The target is ribosomal RNA small subunit methyltransferase I from Bacteroidota.

Target sequence: MNFYELNGHTPKENISGYLQALSDENDMGIISEAGCPAVADPGADVVAIAQEKGYKVVPLVGPSSILLSIMGSGFNGQSFAFLGYLPIDAAERLKAIKKMETRIYNEHQTQIFIETPYRNTKLAEELVQNCQASTKLCIAVDITTPTELIQTRTIKAWKSNIPQLDKRPCIFLLYK

Starting binder sequence: RYNFERSDVLELARQAFDFAALIESPEDIEAIFELTKGGDTLRIKFFWKRGKKYLDVYINGRRIRQIILN

In silico complex, binder last:
Amino acid sequence: MNFYELNGHTPKENISGYLQALSDENDMGIISEAGCPAVADPGADVVAIAQEKGYKVVPLVGPSSILLSIMGSGFNGQSFAFLGYLPIDAAERLKAIKKMETRIYNEHQTQIFIETPYRNTKLAEELVQNCQASTKLCIAVDITTPTELIQTRTIKAWKSNIPQLDKRPCIFLLYK
Amino acid sequence: RYNFERSDVLELARQAFDFAALIESPEDIEAIFELTKGGDTLRIKFFWKRGKKYLDVYINGRRIRQIILN
């Protein structure tokens, strides 16, 4: 495994500076934050600062779930992209799927994304229908629970056996 | 002006920062956190290189900022 847990937590001053740089570039209104609360979880620091400023934060997945899914997938863990949710619009979603395959083959970069639990099976079906047969898909289900399952198969192999994934948290990974 | 909402930008930043806080590696690593909305793309590229952590921020393919963590 090429990843290590951070030995110390990122200093709170650096966290505020990072958020300020991002807000300045996007005109978000998050300004320098002196005296950020001391916490062990940097993601919690981001949420705490955003809530103090009145900004909305909607969590997608935890960073350890991304790491665990990559490790279990057997895919390239040295270069990857996490895309969150794919577009809701069907035409835009198809474009995103094709772009992901381009990045897999041209940039050698693992593509990682999620869907709402009630649409996980449908997304798996769309991937099987629209990706090249030799592309590999990993579906990581219920990570960190006793029902955890991480499976990597080619798109061709998934065509004959698309699992029922609805109502279960999933992370999807594509690679060559 | 871009089609991103503030909540989208904050969540992408949270994902990138949370990941950066977890990473120590003897090898170069690149992780991309990306949002596309209304034809606009925000990309935060984390990379670990020679003991330093970097975040490059791109909008529509153009780097607009580089942040050095640590």

All structures and outcomes here come from computation, and none has been measured in an experiment.

The first design changes the binder's L22 to lysine (L22K). This helix leucine rests against P63 and L67 of the target. The result is a large predicted loss against the starting binder, which remains the reference. The variant cannot be placed on the target with confidence, probably because a charged group is costly to bury against nonpolar side chains.

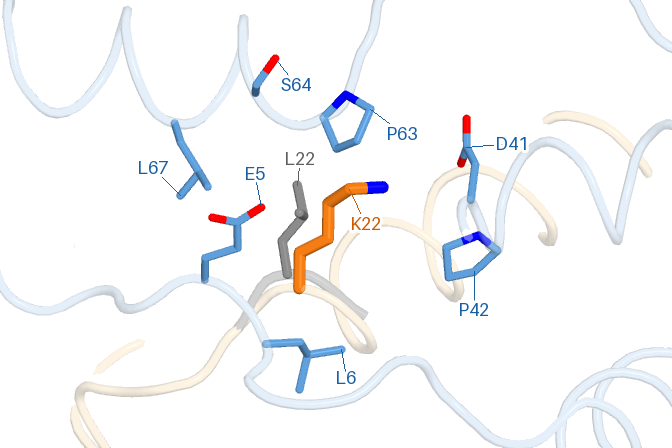
L22K near target P63, S64 and L67, with the old side chain gray, the new one orange and target residues blue. Each close-up shows one of several predicted models, with close polar atoms joined by dashes; some don't hold up in repeat predictions, and the text doesn't count them.

E34I alters the binder's first strand, where the glutamate makes a backbone hydrogen bond with target F82, contacts L83 and forms a salt bridge with R103. A large predicted loss follows, with no reliable binding geometry. Isoleucine could still make the backbone bond, so the missing charge partner for R103 is the likelier cause.

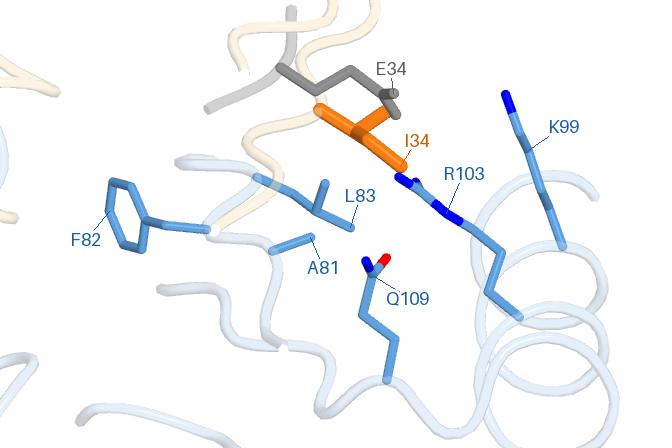
E34I with target F82, L83 and R103.

L22E puts an acid in place of the leucine that touches target P63 and L67. This is also a large predicted loss, and the placement is again uncertain. Since both charges fare badly, the position seems to need a nonpolar side chain.

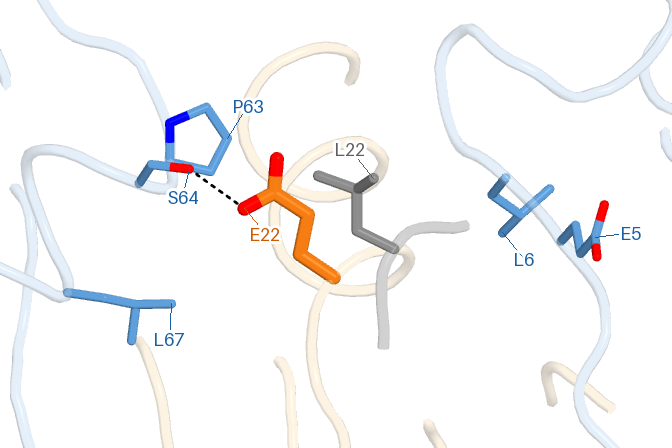
L22E with target P63, S64 and L67.

E27P changes a binder loop residue that only grazes target N2 and Q78. The prediction is essentially unchanged, and the reference stays. Proline makes no lasting contact, while the binder shifts so that its R65 and Q66 meet target Y4, the latter through a backbone hydrogen bond. The glutamate was apparently contributing little.

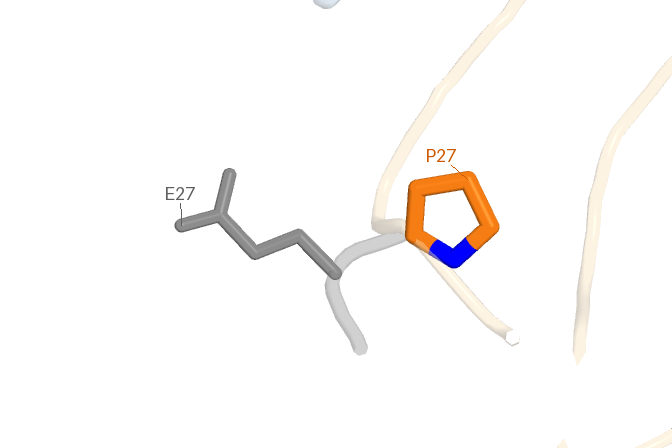
E27P, with no target residue near enough to be shown.

In A31E, the residue replaced is a small alanine on the binder's first strand, lying against target F80. The design suffers a large predicted loss and has no dependable fit to the target. Glutamate probably brings too much bulk, along with a charge, to a close contact with an aromatic ring.

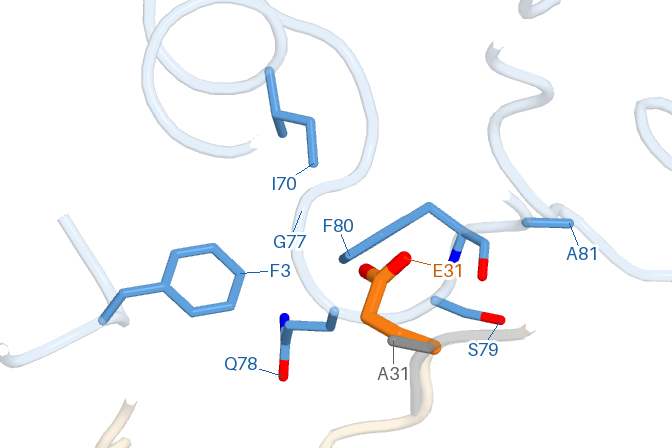
A31E with target S79, F80 and A81.

Q15L replaces a binder helix glutamine that hydrogen-bonds to the backbone of target V61 and touches F82. It gives a predicted gain and becomes the reference. Leucine gives up the hydrogen bond but nestles against target P63, I66 and F82. The binder also shifts, bringing its F19 onto target P63 and its E27 onto Q78. Filling this nonpolar patch appears to be worth more than the polar bond.

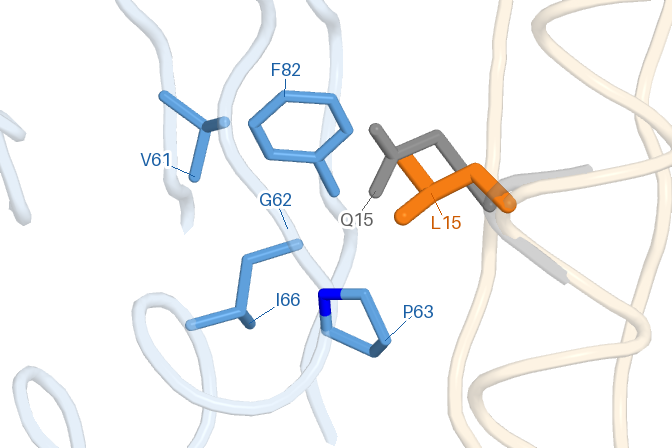
Q15L with target V61, P63, I66 and F82.

Next, on the Q15L background, comes E30R. This binder strand glutamate pairs through its backbone with target Q78 and F80, and also hydrogen-bonds to S79. The change brings a predicted loss. Arginine preserves the backbone pairing but not the S79 bond, and the shifted binder loses contact between its E27 and target Q78, and between its I67 and target Y18. The side chain evidently matters even where the backbone does the pairing.

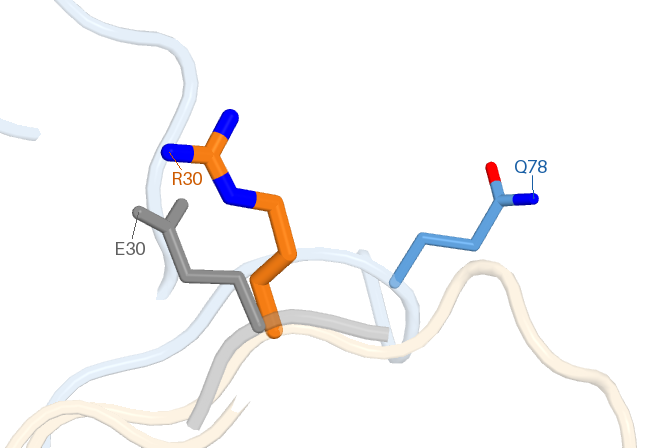
E30R beside target Q78.

F33N changes the binder strand phenylalanine that lies against target F82. The predicted loss is large, and no trustworthy arrangement of the complex emerges. A small polar amide is presumably a poor substitute for the aromatic contact, and it may also support the binder's own fold less well.

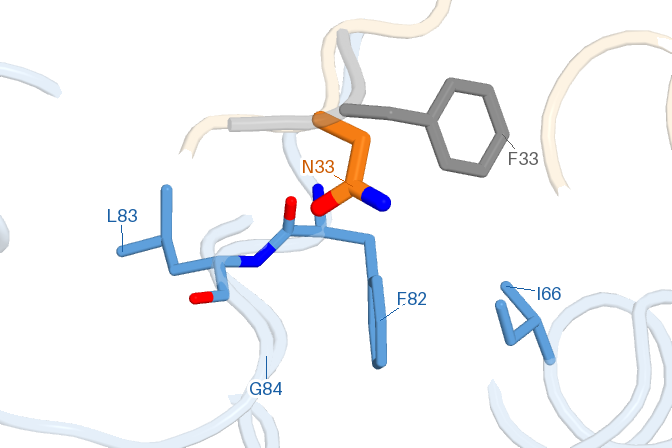
F33N with target I66, F82 and L83.

R65E reverses a charge on the binder's fourth strand, where the arginine touches target Y4 and forms a salt bridge with E25. There is no clear predicted gain or loss, so the change is not kept. The binder moves, and the glutamate settles against target Y18. That salt bridge seems dispensable here, unlike the one involving binder E34.

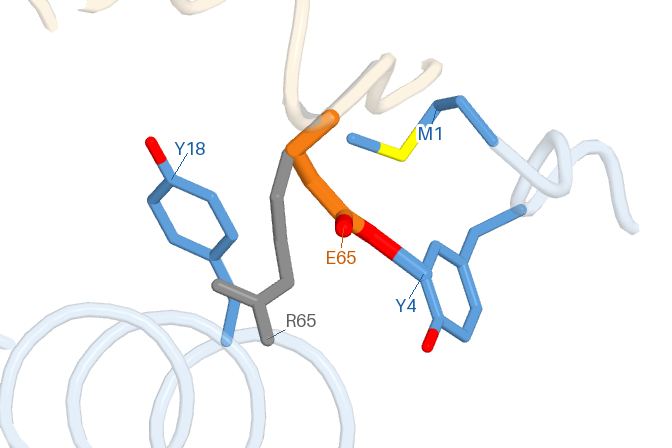
R65E with target Y4 and Y18.

E5S shortens a binder loop residue that has no persistent contact with the target. The design comes out level with the reference in the prediction and is set aside. The binder shifts, but serine finds no stable partner either, consistent with a position outside the interface.

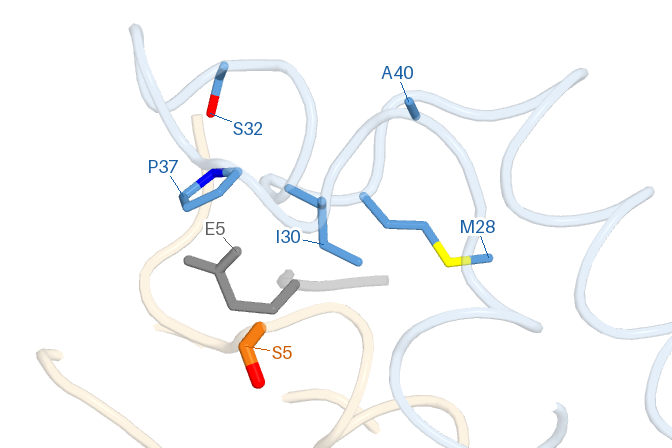
E5S with target M28 and I30.

S7E changes a binder helix serine that, in the current reference, has no regular target contact. The predicted effect is neutral, and serine stays. Glutamate reaches target K56, but no salt bridge is seen. Exposed opposite charges often gain little from proximity, because water already solvates them well.

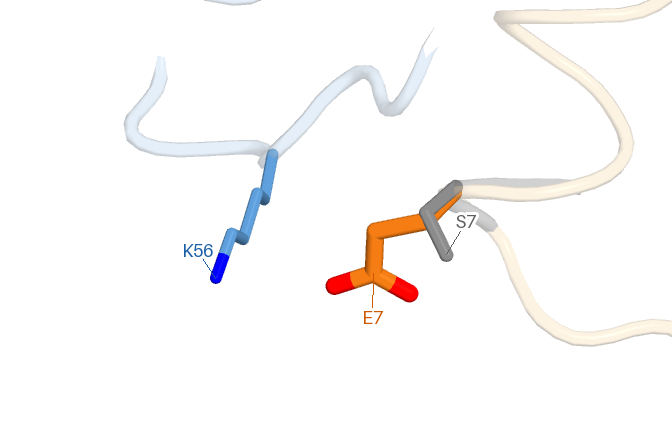
S7E beside target K56.

I32V trims a binder strand isoleucine that contacts target A81 and shares backbone hydrogen bonds with F80 and F82. The prediction hardly moves, and the reference stands. Valine keeps these interactions, although the binder shifts and its I67 leaves target Y18. Being nonpolar and branched at the beta carbon, valine can plausibly do the same job in a strand.

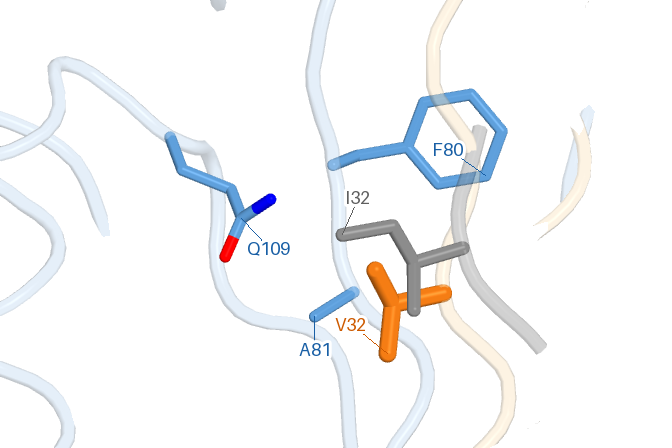
I32V with target F80, A81 and Q109.

E11A replaces a binder helix glutamate that leans on target L60. A large predicted gain makes this design, carrying both Q15L and E11A, the new reference. Alanine contacts target V58 as well as L60. Elsewhere, binder I29 meets target F80, while binder E27 lets go of Q78. The likely benefit is that a small, helix-favoring residue fits this nonpolar surface without the cost of stripping water from a carboxylate.

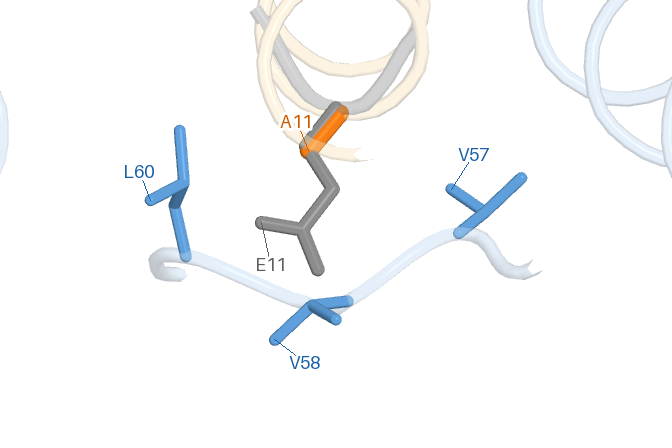
E11A with target V57, V58 and L60.

I32T returns to the binder isoleucine that touches target A81 and pairs with the backbone of F80 and F82. This time there is a predicted loss. Threonine retains those contacts, but binder I29 loses target F80, binder E30 loses S79, and binder R43 comes near the like charge of target K99. Valine has nearly the same shape and was tolerated on the earlier reference, so the polar hydroxyl is the probable culprit.

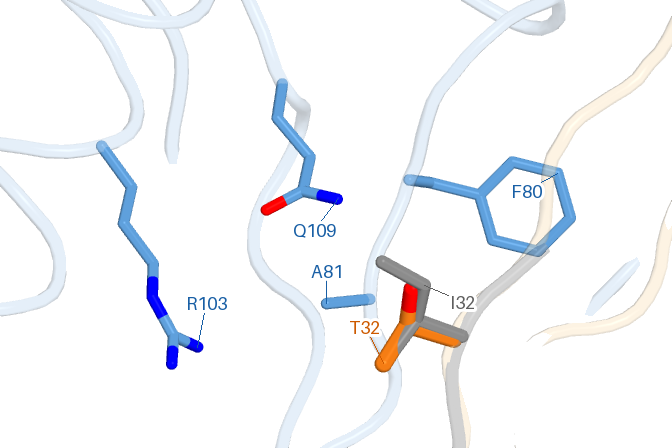
I32T with target F80, A81, R103 and Q109.

E5S is now tested on the newer reference, where the binder's glutamate just brushes target M28. Here it produces a predicted loss. Serine has no lasting contact, and although binder S7 gains a hydrogen bond to the backbone of target K56, binder A11 loses L60 and binder I29 loses F80. Those losses may account for the result, though the contacts do not show how this loop change causes them.

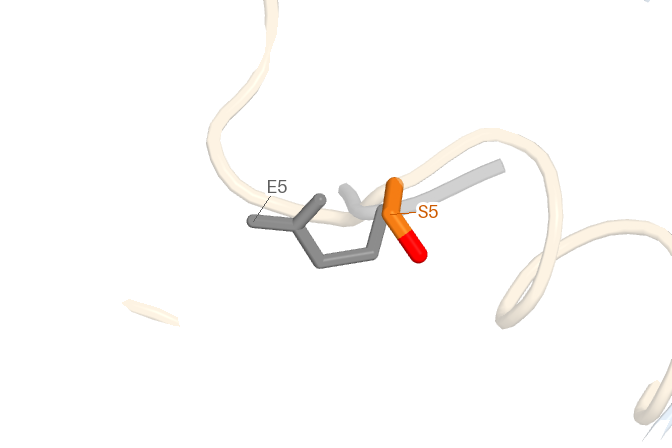
E5S, with no target residue within drawing range.

Q66R changes a glutamine on the binder's fourth strand that rests on target F3. The outcome is a predicted loss. Arginine makes no consistent contact, suggesting that the longer, charged side chain cannot take over the glutamine's place against the ring.

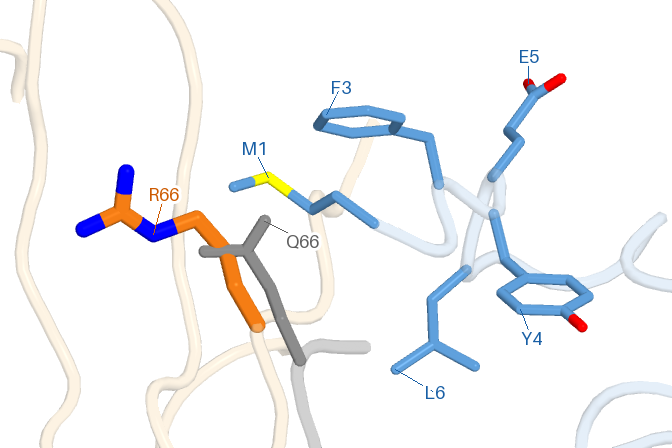
Q66R with target F3, Y4 and E5.

R65E is likewise repeated, with the binder's arginine now only skimming target A21. On this reference it gives a predicted loss. Glutamate hydrogen-bonds to target S16 and the binder shifts, restoring the contact of its E27 with target Q78 but separating its A11 from L60 and its I29 from F80. The repositioning probably costs more than the new bond returns. A change that is neutral on one background need not stay neutral on another.

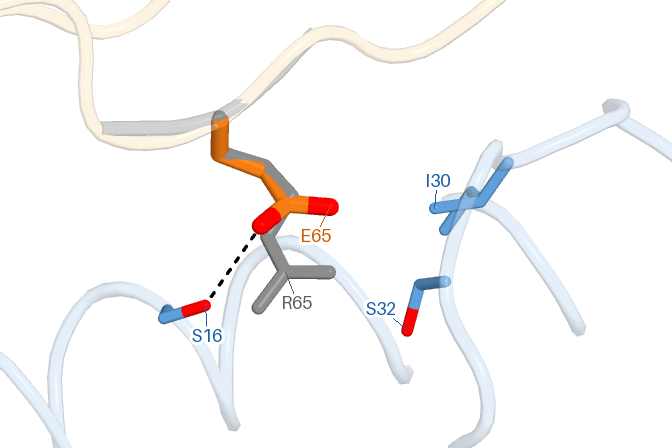
R65E with target S16, I30 and S32.

The best design overall carries E11A and Q15L, a large predicted gain over the start, and its interface is modelled with confidence.

Final binder sequence: RYNFERSDVLALARLAFDFAALIESPEDIEAIFELTKGGDTLRIKFFWKRGKKYLDVYINGRRIRQIILN

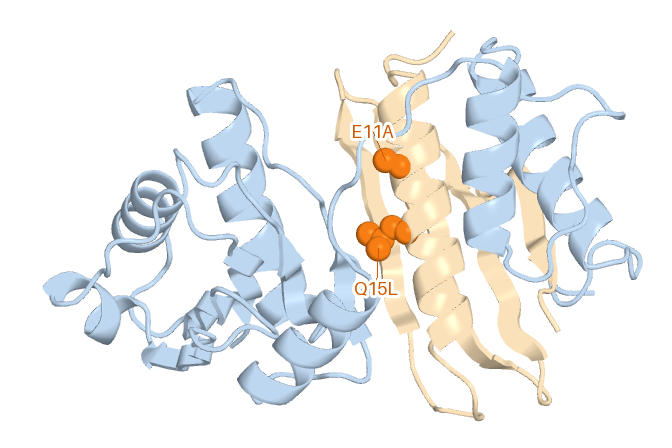
The final complex, with the target pale blue, the binder pale orange and the changed side chains at 11 and 15 as orange spheres.

For this target, the predictions favor a binder that combines a nonpolar helix face with a paired strand. On the binder helix, they favor a small residue such as alanine at 11, against target V58 and L60, and leucine at 15, against target V61, P63, I66 and F82. Position 22 does best as leucine beside target P63, with either charge to be avoided.

Binder residues 30 to 34 pair with the target backbone at Q78, F80 and F82, and their side chains matter too. The predictions favor glutamate at 30 for target S79, alanine at 31 against F80, isoleucine or valine at 32 against A81, phenylalanine at 33 against F82, and glutamate at 34 opposite R103. They disfavor arginine at 30, an acid at 31, polar replacements at 32 and 33, and removal of the charge at 34.

At the margins, the predictions favor keeping binder Q66 against target F3, along with binder E5 and R65. The changes tried at binder positions 5, 7, 27 and 65 bring no predicted gain, even when they create new contacts.